The target was a helix-turn-helix transcriptional regulator from Gammaproteobacteria, possibly a single domain of the full protein.

Target sequence: MGKITQGEALRKLRVEVLGLKQDEYAKLVSVSRKTLSDVENNRGNYSADIINKIFKPFGLQTGLVPISKSLIASLFS

The binder was a nanobody (VHH), numbered here sequentially along its chain.

Starting sequence: QVQLQESGGGLVQAGSSLRLACAATGSFLSIYAMGWYRQAPGKQRGMVAIILDDGSAAYADSVKGRFTISRDNAKNTVYLQMNSLKPEDTATYYCHALVQYRRGGLWALGYYWGQGTQVTVSS

Predicted complex (target, then binder):
Amino acid sequence: MGKITQGEALRKLRVEVLGLKQDEYAKLVSVSRKTLSDVENNRGNYSADIINKIFKPFGLQTGLVPISKSLIASLFS
Amino acid sequence: QVQLQESGGGLVQAGSSLRLACAATGSFLSIYAMGWYRQAPGKQRGMVAIILDDGSAAYADSVKGRFTISRDNAKNTVYLQMNSLKPEDTATYYCHALVQYRRGGLWALGYYWGQGTQVTVSS
Repeated sequence: MGKITQGEALRKLRVEVLGLKQDEYAKLVSVSRKTLSDVENNRGNYSADIINKIFKPFGLQTGLVPISKSLIASLFS
Repeated sequence: QVQLQESGGGLVQAGSSLRLACAATGSFLSIYAMGWYRQAPGKQRGMVAIILDDGSAAYADSVKGRFTISRDNAKNTVYLQMNSLKPEDTATYYCHALVQYRRGGLWALGYYWGQGTQVTVSS
């Protein structure tokens, strides 16, 4: 029962759900093949824009989640 | 909850053109991706072309320059224009869609396949 990384999840989605090679997927989401490979292999840090492009075919995007619910309550008081 | 209906297959001569269509119907919120995959006897199913809701597309190397994918978001329909057909293009062509739908107050993703349409290209 292991958790998988974001990069491992991306590779599974690309291969198992869509059946695309890395160069095909990279073209589909408008990133370089190197960038896609780096994200799949957990190399480096990427902007929210890059992550949003890469996961767009699955309707996913980056978002903010609160660290604590009391913080959110104080922002709207 | 989503049905994909393909049309446009048939038997044609090499060098001819065909246009496949696939309409999505049912209960869904949006369709993130639509595409065409094909499978010939004794081979694995493989991607031919896929297109996102913003029009971004990718193609298998074997069909680049000959096939064009397009979609009509208002009709939830994807098209595959197949030009300069070769006997090697003979296969069952399957429509595929990646769909967002509501499930129990939450959002879910599903992927769906059509029943397939036969394309046969004689030499």

The site on the target comprised the helical residues V17, L18, E24, K27, L28, K56, P57 and F58 and the loop residues G19, L20, S30, G59 and L60. All structures and binding outcomes were computed from models of the complex, and none was measured. Each step edited the best design so far, called the baseline, and was compared with it.

## Step 1: Y32I

Y32I, in CDR1, was predicted to weaken binding. The tyrosine had rested against target F58 and G59, whereas isoleucine reached only P57, and binder I50 also lost contact with target L18. A short, branched side chain may have covered this helix end less well than a flat ring. The starting design remained the baseline.

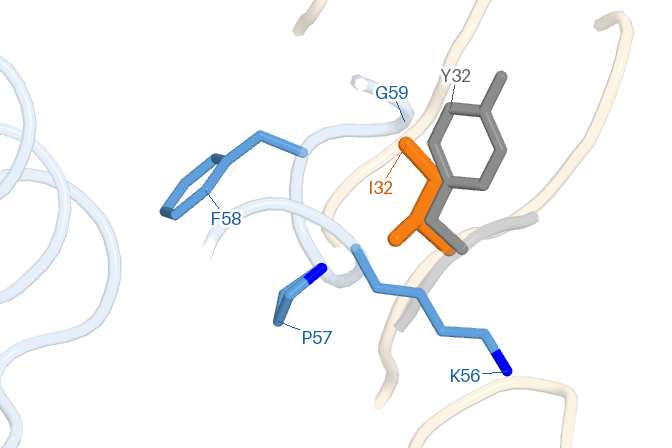
Y32I is shown with the old side chain in gray, the new one in orange and target K56, P57, F58 and G59 in blue. Throughout, dashed lines are the polar contacts of just the one model drawn; the text follows the consensus of the predictions, so the two can differ.

## Step 2: Y32H/L52I

The calculation favored Y32H/L52I, which became the baseline. In CDR1, histidine exchanged the tyrosine's packing on target F58 and G59 for a hydrogen bond to the P57 backbone. In CDR2, isoleucine kept the leucine's contacts with target L28 and P57. A compact polar ring plausibly suited the exposed backbone at a helix end, but neither edit was tested alone, so the gain belonged to the pair.

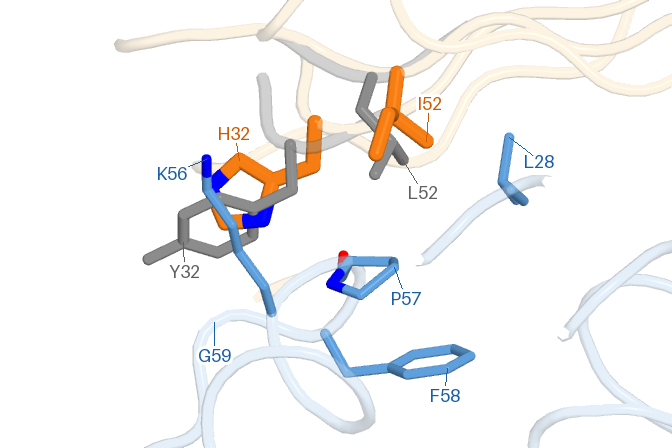
Y32H/L52I is shown with target L28, K56, P57, F58 and G59.

## Step 3: I52F/Y111W

I52F/Y111W scored far below the baseline in silico and was discarded. Previously, I52 in CDR2 had packed against target L28 and P57, and Y111 in CDR3 against V17. The variant could not be placed reliably on the target, leaving no new contacts to interpret. Both edits added bulk, and either could have crowded the interface.

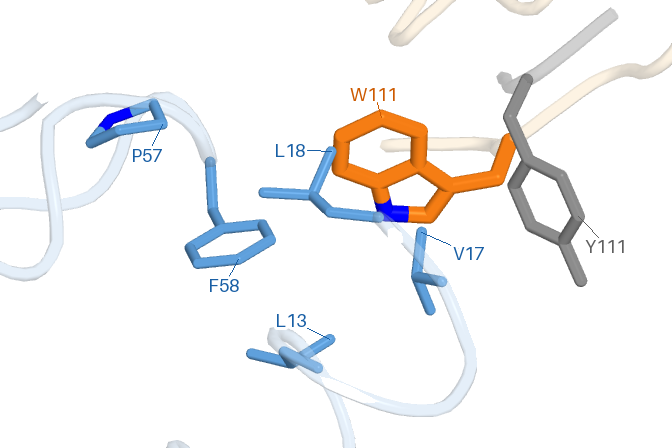
Y111W is shown with target L13, V17, L18, P57 and F58.

## Step 4: Y111Q

Y111Q was predicted to strengthen binding and was carried forward. Glutamine only grazed target V17, where the tyrosine had packed. However, binder L98 gained contact with target L18, and binder H32 formed a hydrogen bond to the target G59 backbone. A slimmer, polar residue at this CDR3 position may have let the rest of the binder settle more closely.

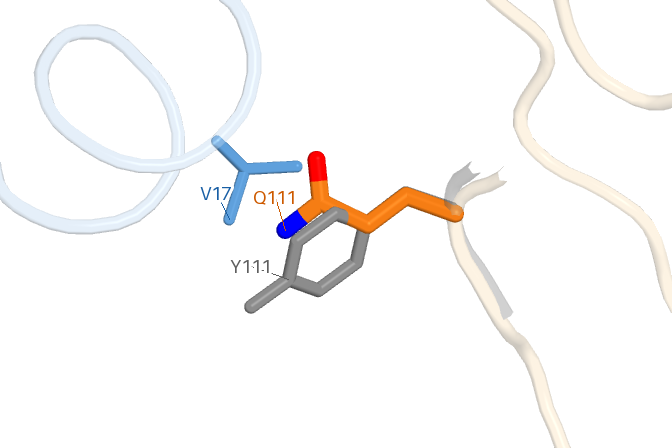
Y111Q is shown beside target V17.

## Step 5: S56Q/L109I

S56Q/L109I left predicted binding essentially unchanged and was not kept. In CDR2, serine had only brushed target L28 and S30, while the longer glutamine packed on L28 and hydrogen-bonded to the K27 backbone. In CDR3, isoleucine preserved the contact with target F58. Binder H32 and W107 also gained contacts, but the salt bridge between binder D54 and target K56 disappeared, so gains and losses may have cancelled.

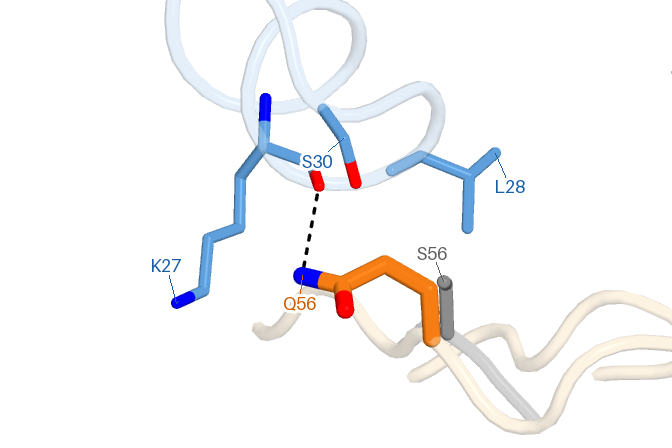
S56Q is shown with target K27, L28 and S30.

## Step 6: L98F

L98F, in CDR3, was strongly disfavored by the calculation, and the baseline stood. Leucine had lain against target L18 and F58; phenylalanine kept F58 but met V17 in place of L18. Binder L109 lost its contact with target F58, and binder H32 traded its hydrogen bond to target G59 for packing. The ring was probably too large for this hydrophobic patch and displaced its neighbors.

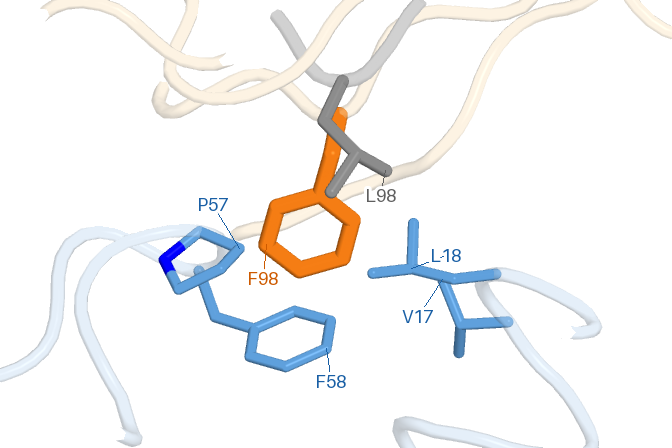
L98F is shown with target V17, L18, P57 and F58.

## Step 7: I52Y

I52Y underperformed by a wide margin in silico and was dropped. Isoleucine had fitted against target L28 and P57, but tyrosine yielded no dependable model of the complex. Together with the phenylalanine in step 3, this suggested that the space at binder position 52 could not accommodate an aromatic ring.

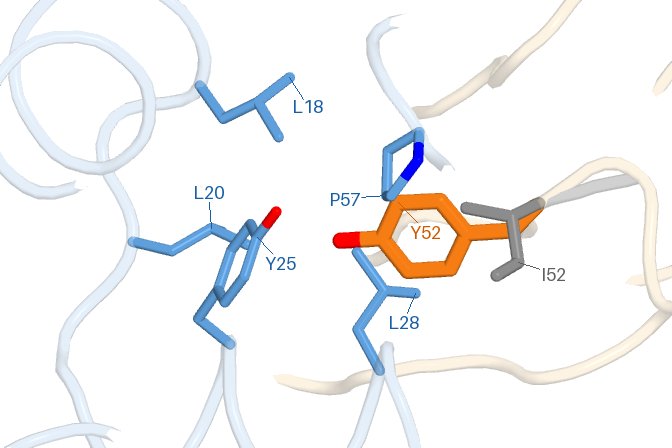
I52Y, laid onto the earlier design's pose, is shown with target L18, L20, Y25, L28 and P57.

## Step 8: H96L/L98K

H96L/L98K, both in CDR3, was expected to hurt binding severely and was set aside. H96 had made only glancing contact with target V17 and L18, whereas L98 had packed on L18 and F58. The variant's position on the target was too uncertain to assign contacts. Burying a charged lysine among nonpolar groups would be costly, although a contribution from H96L could not be excluded.

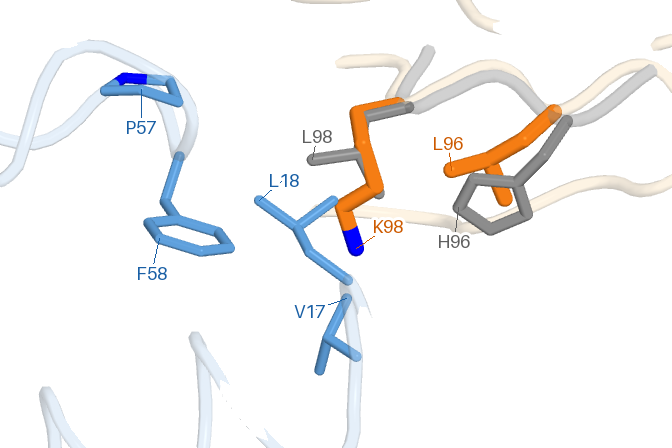
H96L/L98K is shown with target V17, L18, P57 and F58.

## Step 9: L98I

L98I outperformed the baseline in silico and replaced it. Isoleucine touched the same target residues as leucine, L18 and F58. In CDR1, H32 gave up its hydrogen bond to target G59 and packed against F58 and G59, while A33 gained contact with target P57. H32 had shifted similarly with L98F, so that shift alone did not explain the gain. More likely, moving the branch point improved the fit without adding volume or charge.

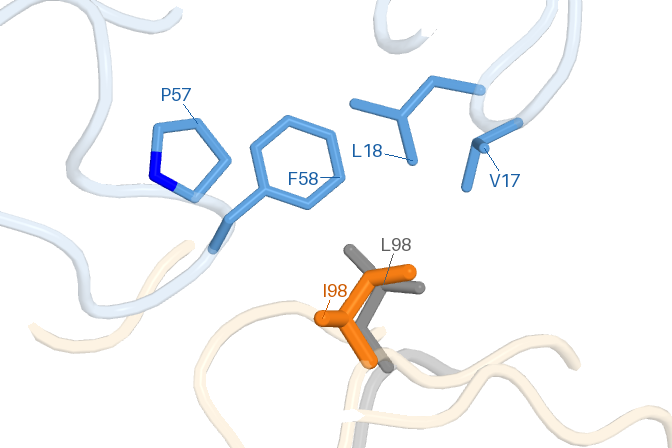
L98I is shown with target V17, L18, P57 and F58.

## Step 10: S56N/L109V

The calculation rated S56N/L109V about level with the baseline, which was retained. Asparagine in CDR2 turned a marginal contact with target S30 into a hydrogen bond. Valine in CDR3 scarcely reached target F58, whereas leucine had covered both F58 and L60. Binder I52 and D54 also lost interactions with target K56, while binder H32 gained contact with target P57. The added interactions may have offset the reduced packing.

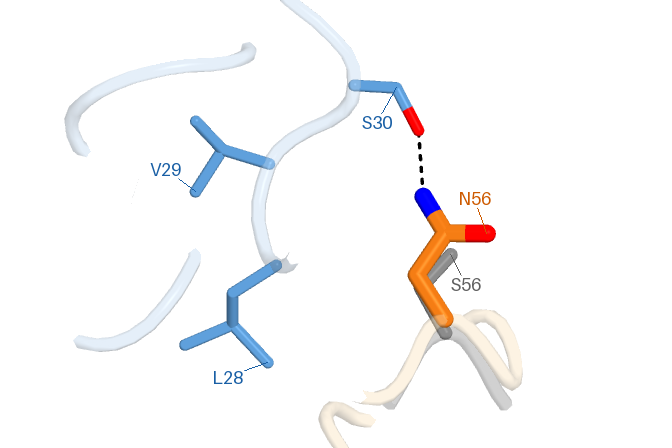
S56N is shown with target L28, V29 and S30.

## Step 11: L109Y

Weaker binding was predicted for L109Y, so the baseline kept its leucine. Tyrosine still touched target L60 and added a hydrogen bond to the G59 backbone, but it no longer packed on F58. The salt bridge from binder D54 to target K56 was also lost. Since the variants with isoleucine or valine had lost that bridge without a net penalty, the likelier cause was a poor fit of the ring beside target F58.

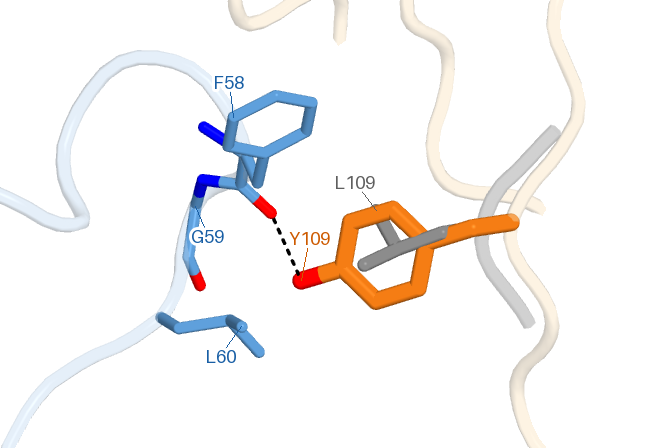
L109Y is shown with target F58, G59 and L60.

## Step 12: A57T

A57T, in CDR2, made no appreciable difference to predicted binding and was not adopted. Like alanine, threonine only skimmed target K27 and L28, so its added hydroxyl and methyl groups apparently found little to engage.

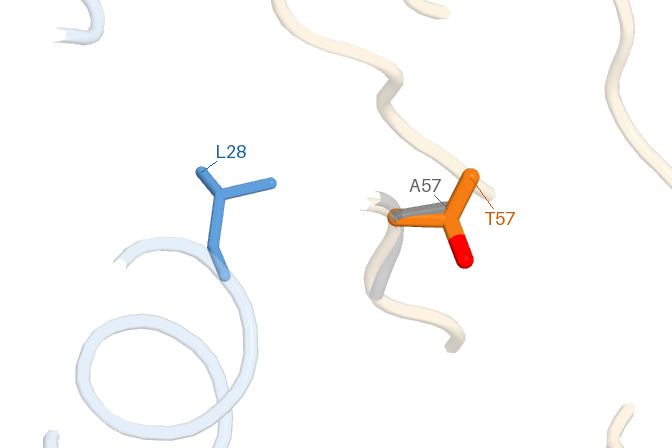
A57T is shown beside target L28.

## Step 13: A57T/W107P

A57T/W107P scored on a par with the baseline in the calculation and was not kept. This time the backbone of T57 hydrogen-bonded to target K27, an interaction that did not involve the new side chain. Neither tryptophan nor proline at CDR3 position 107 held a lasting target contact. Binder D54 again lost its salt bridge to target K56.

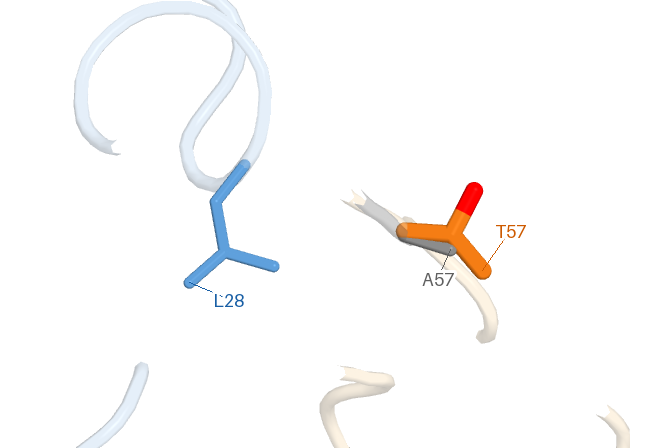
A57T is shown next to target L28.

## Step 14: D53E

D53E was expected neither to help nor to hurt, and the baseline was unchanged. The CDR2 aspartate had lain just within reach of target K56, and glutamate made no persistent contact. Lengthening the acidic side chain thus produced no salt bridge to the nearby lysine.

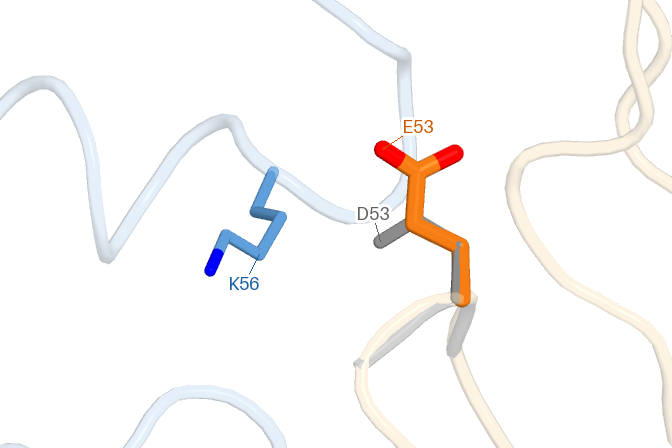
D53E is shown with target K56.

## Step 15: S30R

The calculation was indifferent to S30R, in the binder's CDR1, and the edit was not retained. Neither serine nor arginine engaged the target consistently, so the added charge presumably faced solvent.

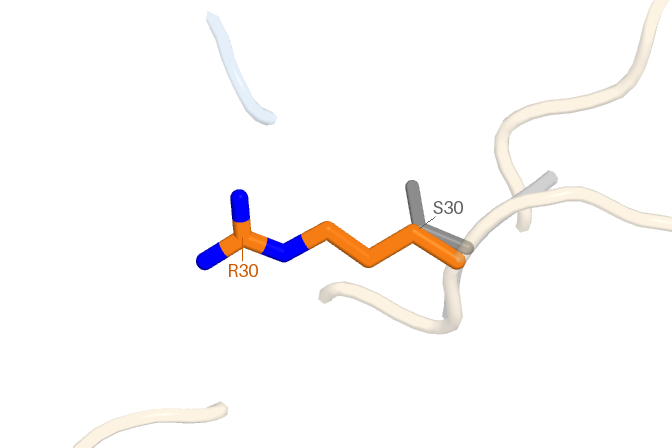
Binder S30R is shown, with no target residue close enough to draw.

## Step 16: A57V/Q111L

A57V/Q111L was predicted to weaken binding substantially and was discarded. Valine in CDR2, like alanine, hardly met target K27 and L28. Leucine in CDR3 restored packing on target V17, but binder A33, I50 and D54 lost their respective interactions with target P57, L18 and K56. As with the original tyrosine, pressing on V17 may have compromised the fit elsewhere, although the two edits were not separated.

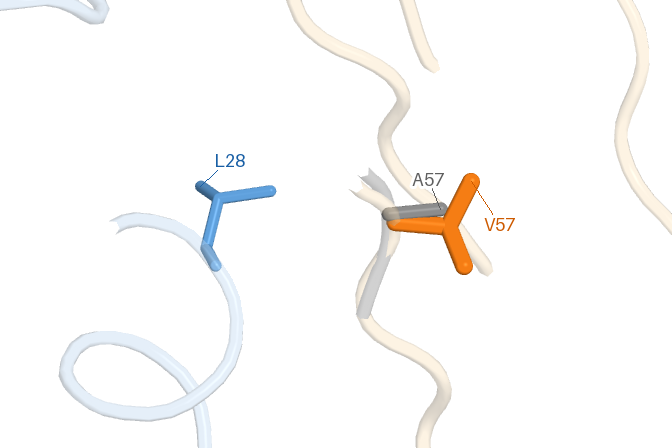
A57V is shown beside target L28.

## Step 17: A108V

With A108V, in CDR3, predicted binding stayed about the same, and the baseline stood. Neither side chain made a stable target contact. The neighboring binder L109 lost its packing on target L60, which suggested that this contact was dispensable.

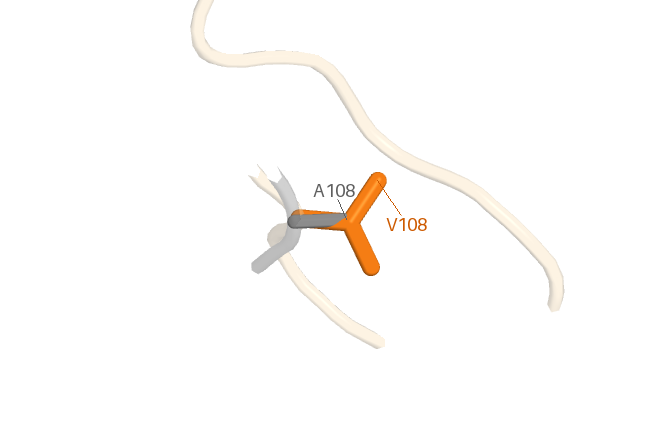
A108V is shown, with no target residue near enough to draw.

## Step 18: S30R/W107P

S30R/W107P performed much like the baseline in silico and was not carried forward. These CDR1 and CDR3 positions lacked consistent target contacts both before and after editing. The salt bridge between binder D54 and target K56 was lost without evident cost, implying that it contributed little.

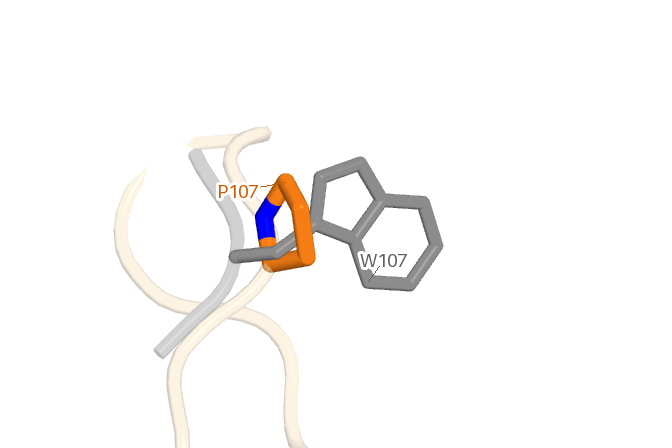
W107P is shown, with no target residue within drawing range.

## Step 19: L106R

L106R had no clear effect on predicted binding and was not kept. Neither leucine nor arginine at this CDR3 position settled against the target, which probably explained why such a large change in chemistry was tolerated.

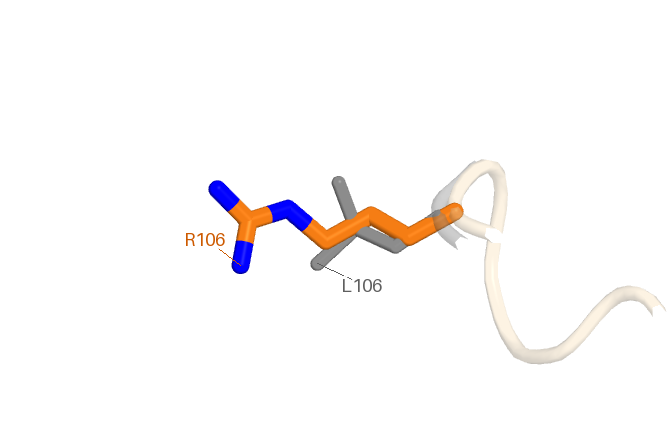
L106R is shown, with no target residue close enough to include.

## Resulting design and target preferences

The best design came from step 9 and carried Y32H/L52I/L98I/Y111Q. It scored far above the starting nanobody in silico, although its modeled interface was only moderately confident.

Final sequence: QVQLQESGGGLVQAGSSLRLACAATGSFLSIHAMGWYRQAPGKQRGMVAIIIDDGSAAYADSVKGRFTISRDNAKNTVYLQMNSLKPEDTATYYCHAIVQYRRGGLWALGQYWGQGTQVTVSS

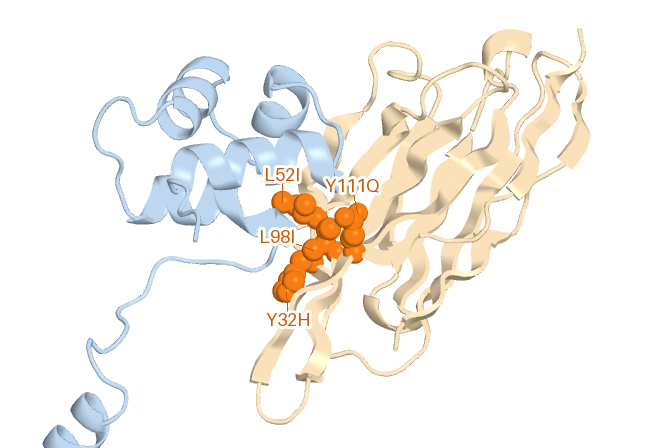
The final complex is shown with the target in pale blue, the binder in pale orange and side chains that differ from the start as orange spheres.

The predictions favored close, mostly aliphatic packing on the target's hydrophobic surface. Binder I98 sat against target L18 and F58, I52 against L28, K56 and P57, and L109 against F58 and L60. Binder H32 covered target F58 and G59, with A33 beside it on P57. The unedited binder residues Y37, M47, I50 and A58 together covered target L18, L20, E24 and L28, with Y37 also hydrogen-bonding to the L18 backbone. Binder D54 paired with target K56, though that salt bridge appeared expendable.

Overall, the calculations preferred isoleucine at binder position 98, histidine at 32 in combination with isoleucine at 52, an aliphatic residue at 109 and polar glutamine at 111. They argued against aromatic rings at 52, 98 and 109 and against isoleucine at 32. Lysine at 98 and tryptophan or leucine at 111 also looked unfavorable, but were seen only in paired edits. Extra hydrogen bonds at the rim and changes to side chains away from the target brought no net predicted benefit.